The target is a DUF1579 domain-containing protein from Actinomycetes, possibly one domain of a longer chain, and its partner here is a 63-residue minibinder.

Target sequence: MNDFDFLVGTWDVINRWRRDFIDESAEWMEEFPSVLTSTSHLENRANFSECIYPTRGFSAITLRFYDPKTELWSDYWASQRHPGVIAAPVVGRIEDGRGEFHGADVQDGVPVKVRFIWSDITANSAEWEQAMSVDAGKTWITNWTSSLRRHS

Starting binder sequence: MTVAALRERARRELRERLAGMSAAEVEREMERYARQQNGSGPDSFERFRRFFAEYLRERGLAR

In silico complex, binder last:
Amino acid sequence: MNDFDFLVGTWDVINRWRRDFIDESAEWMEEFPSVLTSTSHLENRANFSECIYPTRGFSAITLRFYDPKTELWSDYWASQRHPGVIAAPVVGRIEDGRGEFHGADVQDGVPVKVRFIWSDITANSAEWEQAMSVDAGKTWITNWTSSLRRHS
Amino acid sequence: MTVAALRERARRELRERLAGMSAAEVEREMERYARQQNGSGPDSFERFRRFFAEYLRERGLAR
């Protein structure tokens, strides 16, 4: 239930995107910054974050909800680029400084599996990545990485 | 399967769904689809905008 307590606060983030999220031959784009702020809600049963991407010209929010029946978190993304829409969740948990979250999405009309990994979590740093699979989870293309450093 | 083949199949399936729709219906479908591409990669919206523009032109429905 305390899986996202580490995230509360403000973070400076360095991001990388692969130019094409489902093409493993696509190049990585230049790094770009974001600022992440996160708060805890509902007595640790919810976590909220906002990410501001100044060089990309948008912001997004993430809502995270804990389900006590499954003991899993559902992670929902909503981007300023898609007003009034919330993504289908990725579901998972964090344990011992590492967590995997899985869900489904569509990229350019192509159904994909989505995977987030949180790793190397400390009081002042964390790593996150997104990968997608176009073959039902047999192979994965990492297409977004973020290195978080706590803002002080 | 190659990324080009996957995208071609996805475009074919989308054309099948759009068949018989009016121009207004196609435009609403385009907006709904764009809104459902949350978390999409850097170029995904542009590829779909090009597809819809081409589709409308092919059907003689371009504005």

The site combines strands, carrying target residues such as W17, W77 and D105 to Q107, with loops that include D20, H82 and D108. The binder meets it with three helices and the loop between the second and third. All structures and binding outcomes here are predictions from modeled complexes, not measurements. Each mutant is built on, and compared with, the best design so far: the incumbent.

Problem: What do the binder swaps R35E, D43H and F48Y do together?

Solution: They are predicted to diminish binding. In the incumbent, R35 in helix 2 rests on target V85, while in helix 3, D43 grazes target R19 and F48 lies against target D108. The mutant has no reliable pose, so the effect of reversing the charge at 35 cannot be separated from the rest.

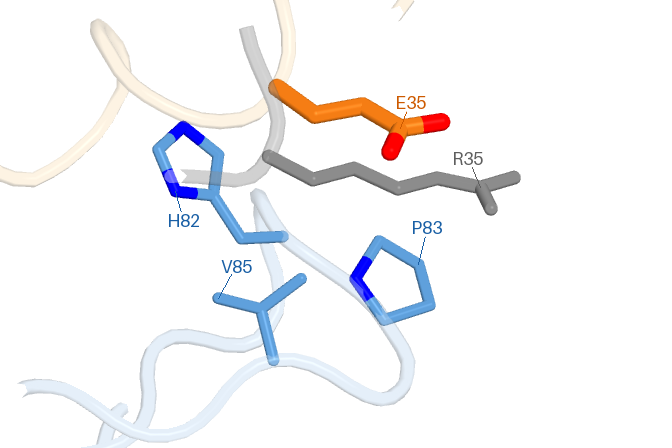
R35E near target H82, P83 and V85, with the old side chain gray, the new one orange and target residues blue. These views use one predicted model apiece and draw its polar contacts as dashes; a bond that most other predictions lack is treated as absent in the text.

Problem: How does the binder fare with L6I, Q37N and S40F?

Solution: It scores about level with the incumbent, though its pose is uncertain. Originally, L6 in helix 1 touches target V110 and V134, loop residue Q37 hydrogen-bonds to the target D108 backbone, and S40 skims target F21 and Q107. What the replacements touch is unknown.

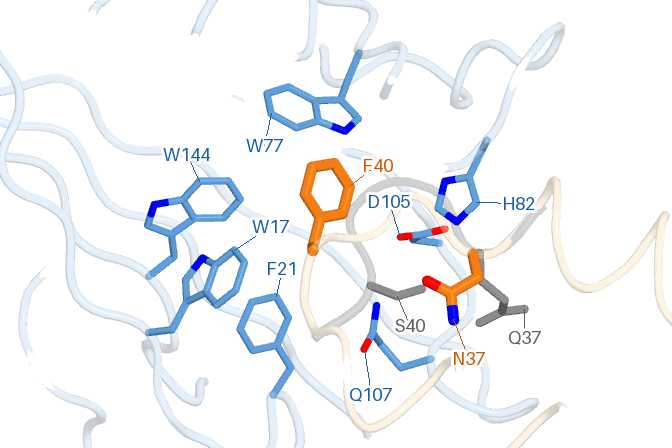
S40F and Q37N, overlaid on the earlier pose, near target F21, H82 and Q107.

Problem: What comes of A10S in helix 1?

Solution: Predicted binding is essentially unchanged. Serine keeps alanine's contact with target G109 and adds a hydrogen bond to its backbone. That bond may only repay the cost of taking the hydroxyl out of water.

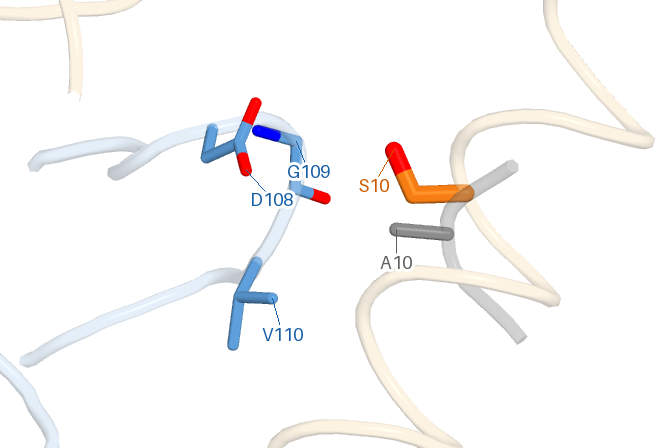
A10S beside target D108, G109 and V110.

Problem: What about L6N, in the same helix?

Solution: This swap is predicted to diminish binding. Leucine sits against target V110 and V134, and with asparagine no dependable pose emerges. A polar amide probably suits those valines poorly, whereas hydrophobic isoleucine was part of a mutant that held level.

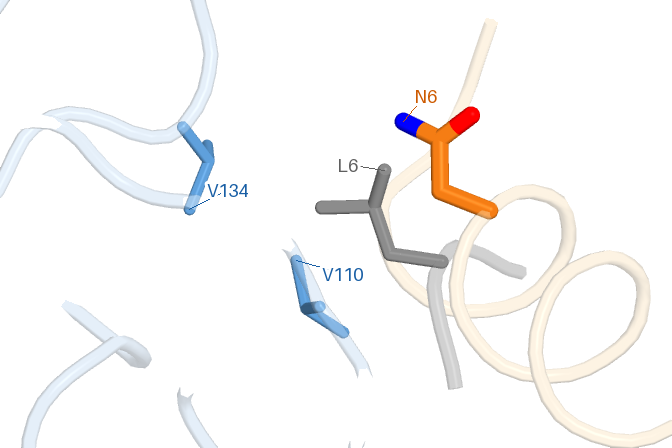
L6N, overlaid on the earlier pose, near target V110 and V134.

Problem: What happens with V3F, near the start of helix 1?

Solution: The mutant scores below the incumbent. Valine nestles against target I22 and D23. A phenyl ring may be too bulky there, although the mutant's placement is too uncertain to show a clash.

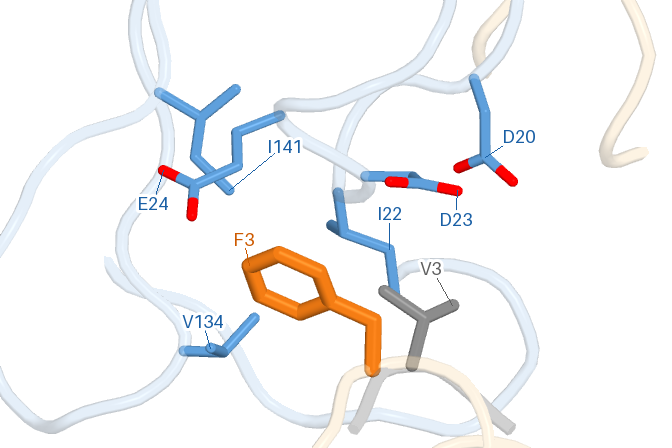
V3F near target D20, I22 and D23.

Problem: How do R35I, G41Q and F45Y play out?

Solution: They leave predicted binding about where it was. Isoleucine covers target V85 as arginine did, suggesting that this contact needs no charge. In the loop, Q41 leans on target F21 where glycine's backbone bonded to target Q107. Y45 keeps target H82 but loses R81. Meanwhile binder Q37 gains target V106, and binder P42 loses target R19.

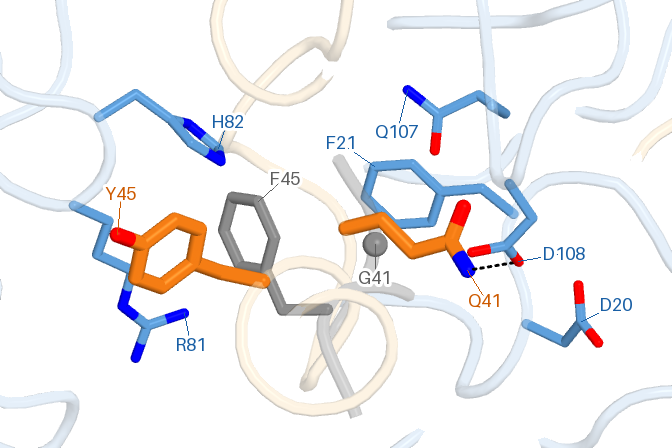
G41Q and F45Y near target F21, R81, H82 and Q107.

Problem: What follows from R7F, Y33A and F45L?

Solution: Binding is predicted to diminish. Binder R7 forms salt bridges with target D20 and D108, which phenylalanine cannot do. Alanine lacks the hydroxyl that Y33 offers the target G109 backbone, and leucine replaces a ring lying on target R81 and H82. With no trustworthy new pose, any of these could matter.

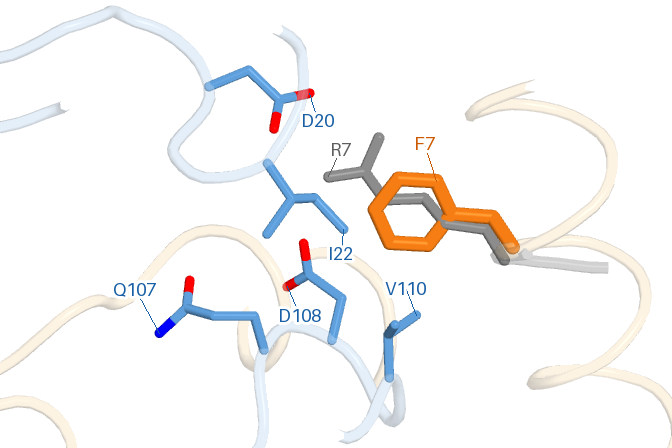
R7F, overlaid on the earlier pose, near target D20, I22 and D108.

Problem: What does F48Y do by itself?

Solution: The mutant scores on a par with the incumbent. Either ring lies against target D108, and the hydroxyl finds no new partner. This suggests that the first mutant's decline involved R35E or D43H.

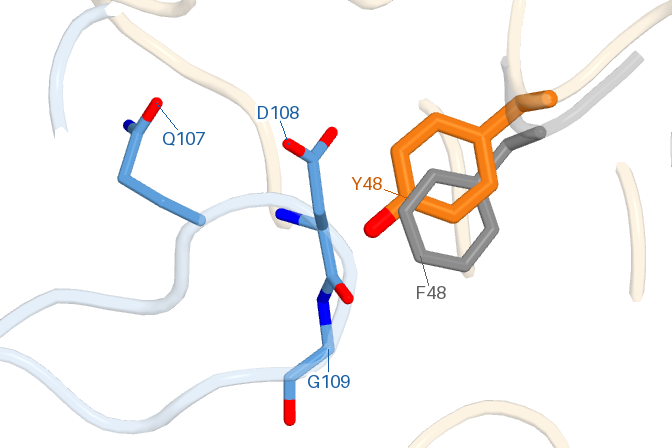
F48Y beside target Q107, D108 and G109.

Problem: Where do Y33S, Q37N and D43I leave the binder?

Solution: Its predicted binding hardly moves. S33 loses tyrosine's hydrogen bond to target G109. The shorter N37 gives up the target D108 backbone and bonds instead with target H82 and the V106 backbone, while I43 only brushes target R19 and D20. Binder R11 gains a salt bridge to target D108, so gains may offset losses.

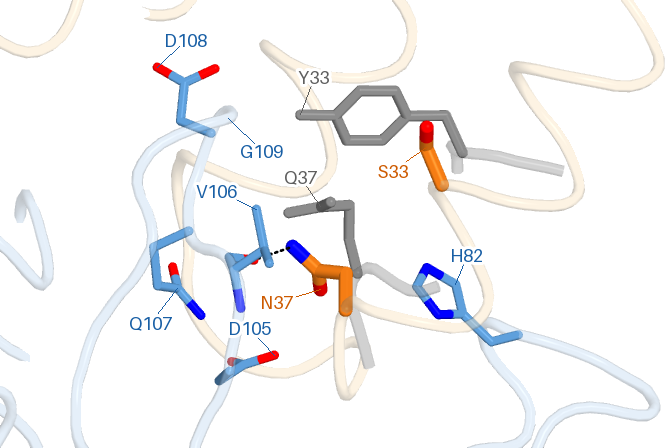
Q37N and Y33S near target H82, V106, D108 and G109.

Problem: What is the effect of G39L in the binder's loop?

Solution: It is predicted to boost binding greatly, and this mutant becomes the incumbent. Glycine only skirts target F21, W77, H82, Q107 and Q130, whereas leucine presses on H82. Its neighbors adjust too: binder N38 leaves target A87 for D105 and pairs backbone to backbone with target V106, and binder Q37 bonds to the target G109 backbone. Leucine plausibly adds hydrophobic contact while steadying a flexible loop.

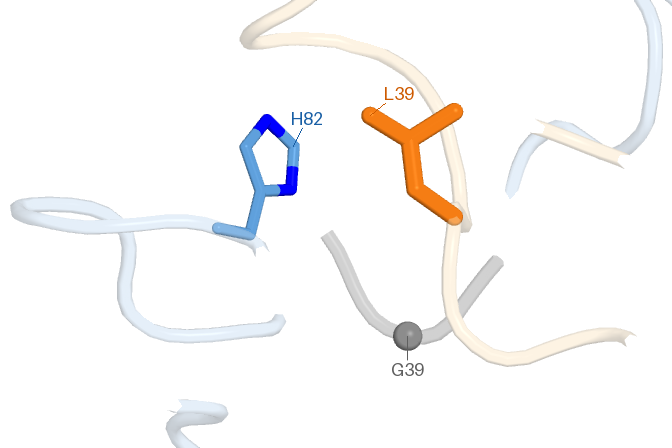
G39L beside target H82, with the old binder overlaid on the new pose.

Problem: What results from R7K, A10S and R47Q?

Solution: The mutant scores much like the incumbent. K7 keeps the salt bridge to target D20 but not to D108, and Q47 in helix 3 also lets go of target D108. Binder S44 now hydrogen-bonds to that aspartate, and S10 again bonds to target G109, perhaps compensating. The bridges to target D108 appear replaceable.

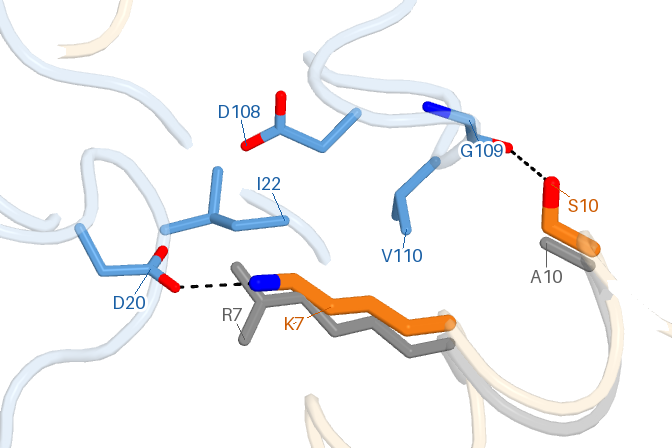
R7K and A10S near target D20, I22, D108 and G109.

Problem: How do M21K, Q36L and Q37E affect the design?

Solution: Together they are predicted to diminish binding. Binder position 21 makes no lasting target contact either way, and L36, like glutamine, only grazes target V106. E37 bonds to the backbone of target D108 and G109 but brings a negative charge close to D108, and binder N38 loses its hold on target Q107. Repulsion is a plausible cause, though untested alone.

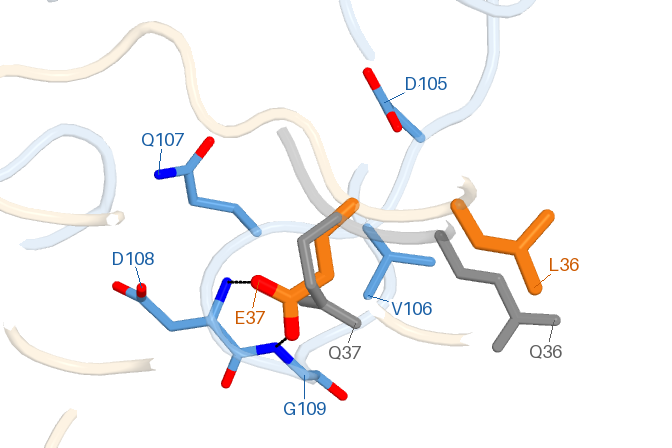
Q37E and Q36L near target V106, Q107, D108 and G109.

Problem: What do Q37I, L39A and G41I do in the loop?

Solution: The mutant scores far below the incumbent and has no convincing pose. Isoleucine lacks the amide that Q37 presents to the target G109 backbone, and alanine trims away the leucine resting on target H82. I41 puts a branched side chain where glycine skimmed target F21 and R81. The earlier G39L result makes losing leucine a reasonable suspect.

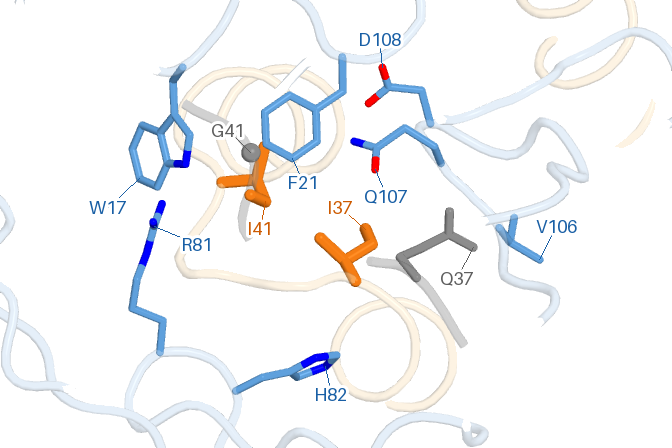
Q37I and G41I, overlaid on the earlier pose, near target F21, R81, V106 and D108.

Problem: How does A23L in helix 2 fare?

Solution: It is predicted to boost binding, and joins G39L in the incumbent. Neither alanine nor leucine makes steady contact with the target, so the interface offers no explanation. An effect on the binder's own fold is possible.

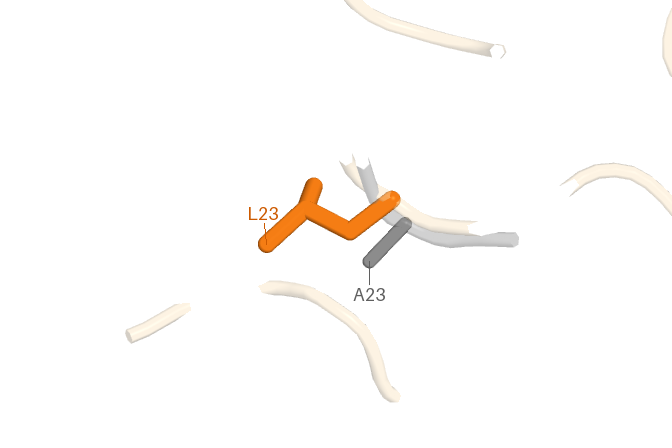
A23L, with no target residue close enough to be drawn.

Problem: What happens with N38G in the loop?

Solution: This mutant scores below the incumbent. Asparagine engages target D105, V106 and Q107 through its side chain and backbone, while glycine offers just a backbone hydrogen bond to D105. Binder A34 also loses its bond to target H82. In this setting, a salt bridge gained between binder R47 and target D20 apparently does not cover the losses.

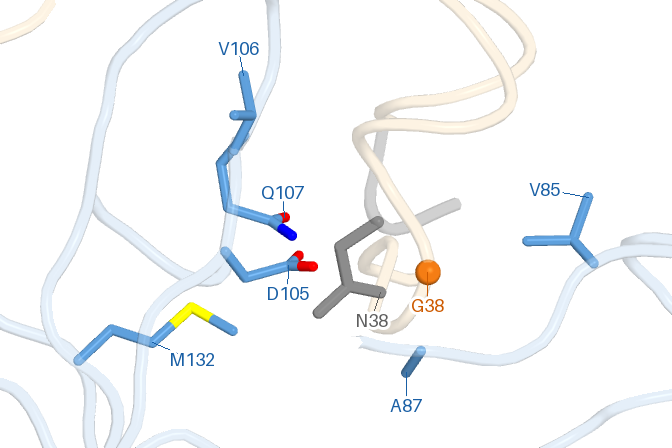
N38G near target D105, V106 and Q107.

Problem: What do A34W, R35K and N38G do as a set?

Solution: They are predicted to boost binding greatly, and all three enter the incumbent. At the end of helix 2, W34 lays its broad ring against target H82, where alanine offered a backbone hydrogen bond. K35 stays on target V85 but drops arginine's bond to the target G84 backbone. G38 again bonds to target D105.

Nearby, binder L39 leaves target H82, binder Q37 gains a backbone bond to that histidine, and binder Y33 bonds to the target D108 backbone. Since N38G alone scored lower, context evidently matters. Glycine may let the loop settle around the tryptophan, but no single swap can claim the gain.

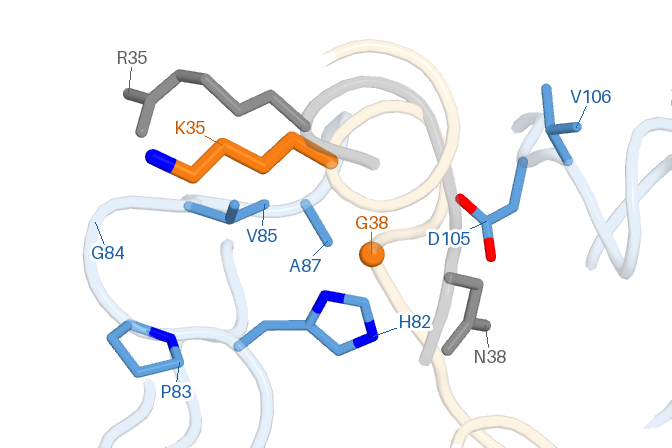
N38G and R35K near target H82, G84, V85 and D105.

Problem: What comes of Q37T, G41Y and D43W?

Solution: Predicted binding diminishes sharply. Y41 spreads over target F21, Q107, Q130, M132 and W144, and W43 covers target W17 and R19 to F21. But T37 loses glutamine's hydrogen bonds to target H82, Q107 and D108, and the G41 backbone bond to target R81 disappears. Binder Y33 and L39 shed contacts too. The large rings may gain surface at the expense of the loop's fit.

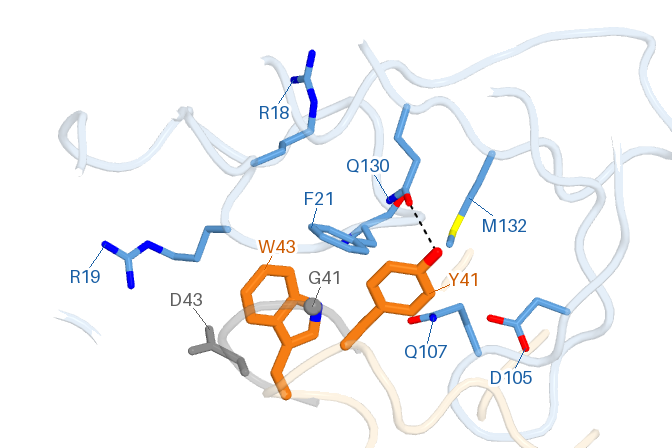
G41Y and D43W near target R19, F21, Q130 and M132.

Problem: How does the binder respond to L39A, G41N and P42L?

Solution: It scores far below the incumbent. By this stage L39 sits among target W77, A87, D105, V114 and M132, with backbone bonds to D105 and Q107, and alanine barely reaches the surface. P42 rests on target W17, R19, F21 and M29, a patch that L42 abandons, although N41 touches W17. Losing both leucine's bulk and proline's rigid ring probably unseats the loop.

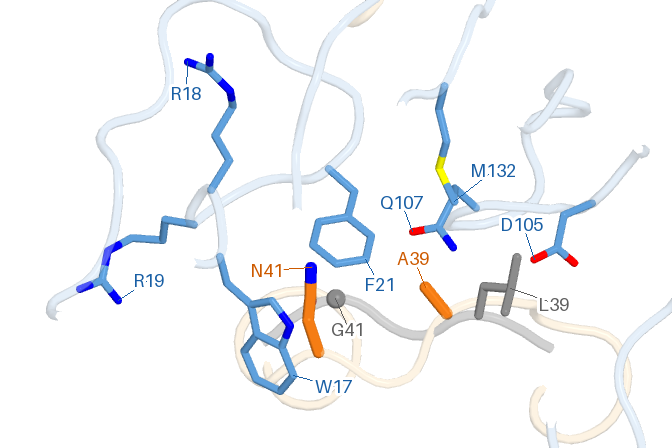
L39A and G41N near target W17, F21, D105 and M132.

The best design overall carries A23L, A34W, R35K, N38G and G39L. It scores far above the start, and its modeled interface is a confident one.

Final binder sequence: MTVAALRERARRELRERLAGMSLAEVEREMERYWKQQGLSGPDSFERFRRFFAEYLRERGLAR

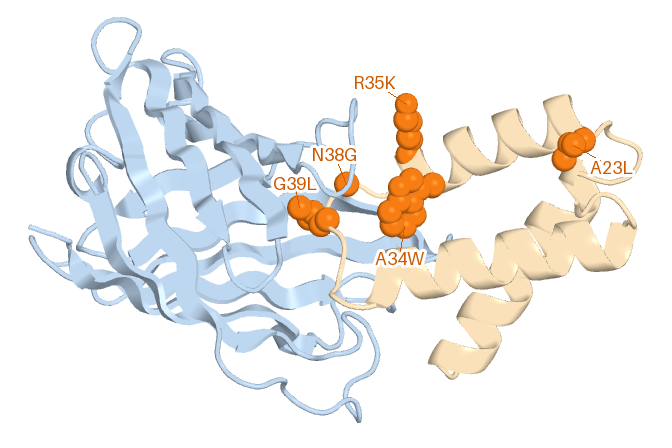
The final complex, with the target pale blue, the binder pale orange and the side chains that differ from the start as orange spheres.

The predictions favor a binder whose loop fits closely into this site. They favor leucine at binder position 39, in the largely hydrophobic patch around target W77, V114 and M132, and support keeping proline at 42 against target W17 and F21. Binder position 37 seems to suit a neutral amide that can hydrogen-bond. Tryptophan at 34 on target H82, lysine at 35 on target V85 and glycine at 38 are favored as a set, and leucine at 23 helps for reasons the contacts do not reveal.

Along helix 1, the models prefer a compact side chain at 3 and a hydrophobic one at 6, and support keeping a positive charge at 7 facing target D20. They disfavor phenylalanine at 3, asparagine at 6 and glycine at 38 on its own. On evidence from combined swaps, they also argue against an acid at 37 beside target D108, shrinking leucine 39, and crowding the loop with large rings.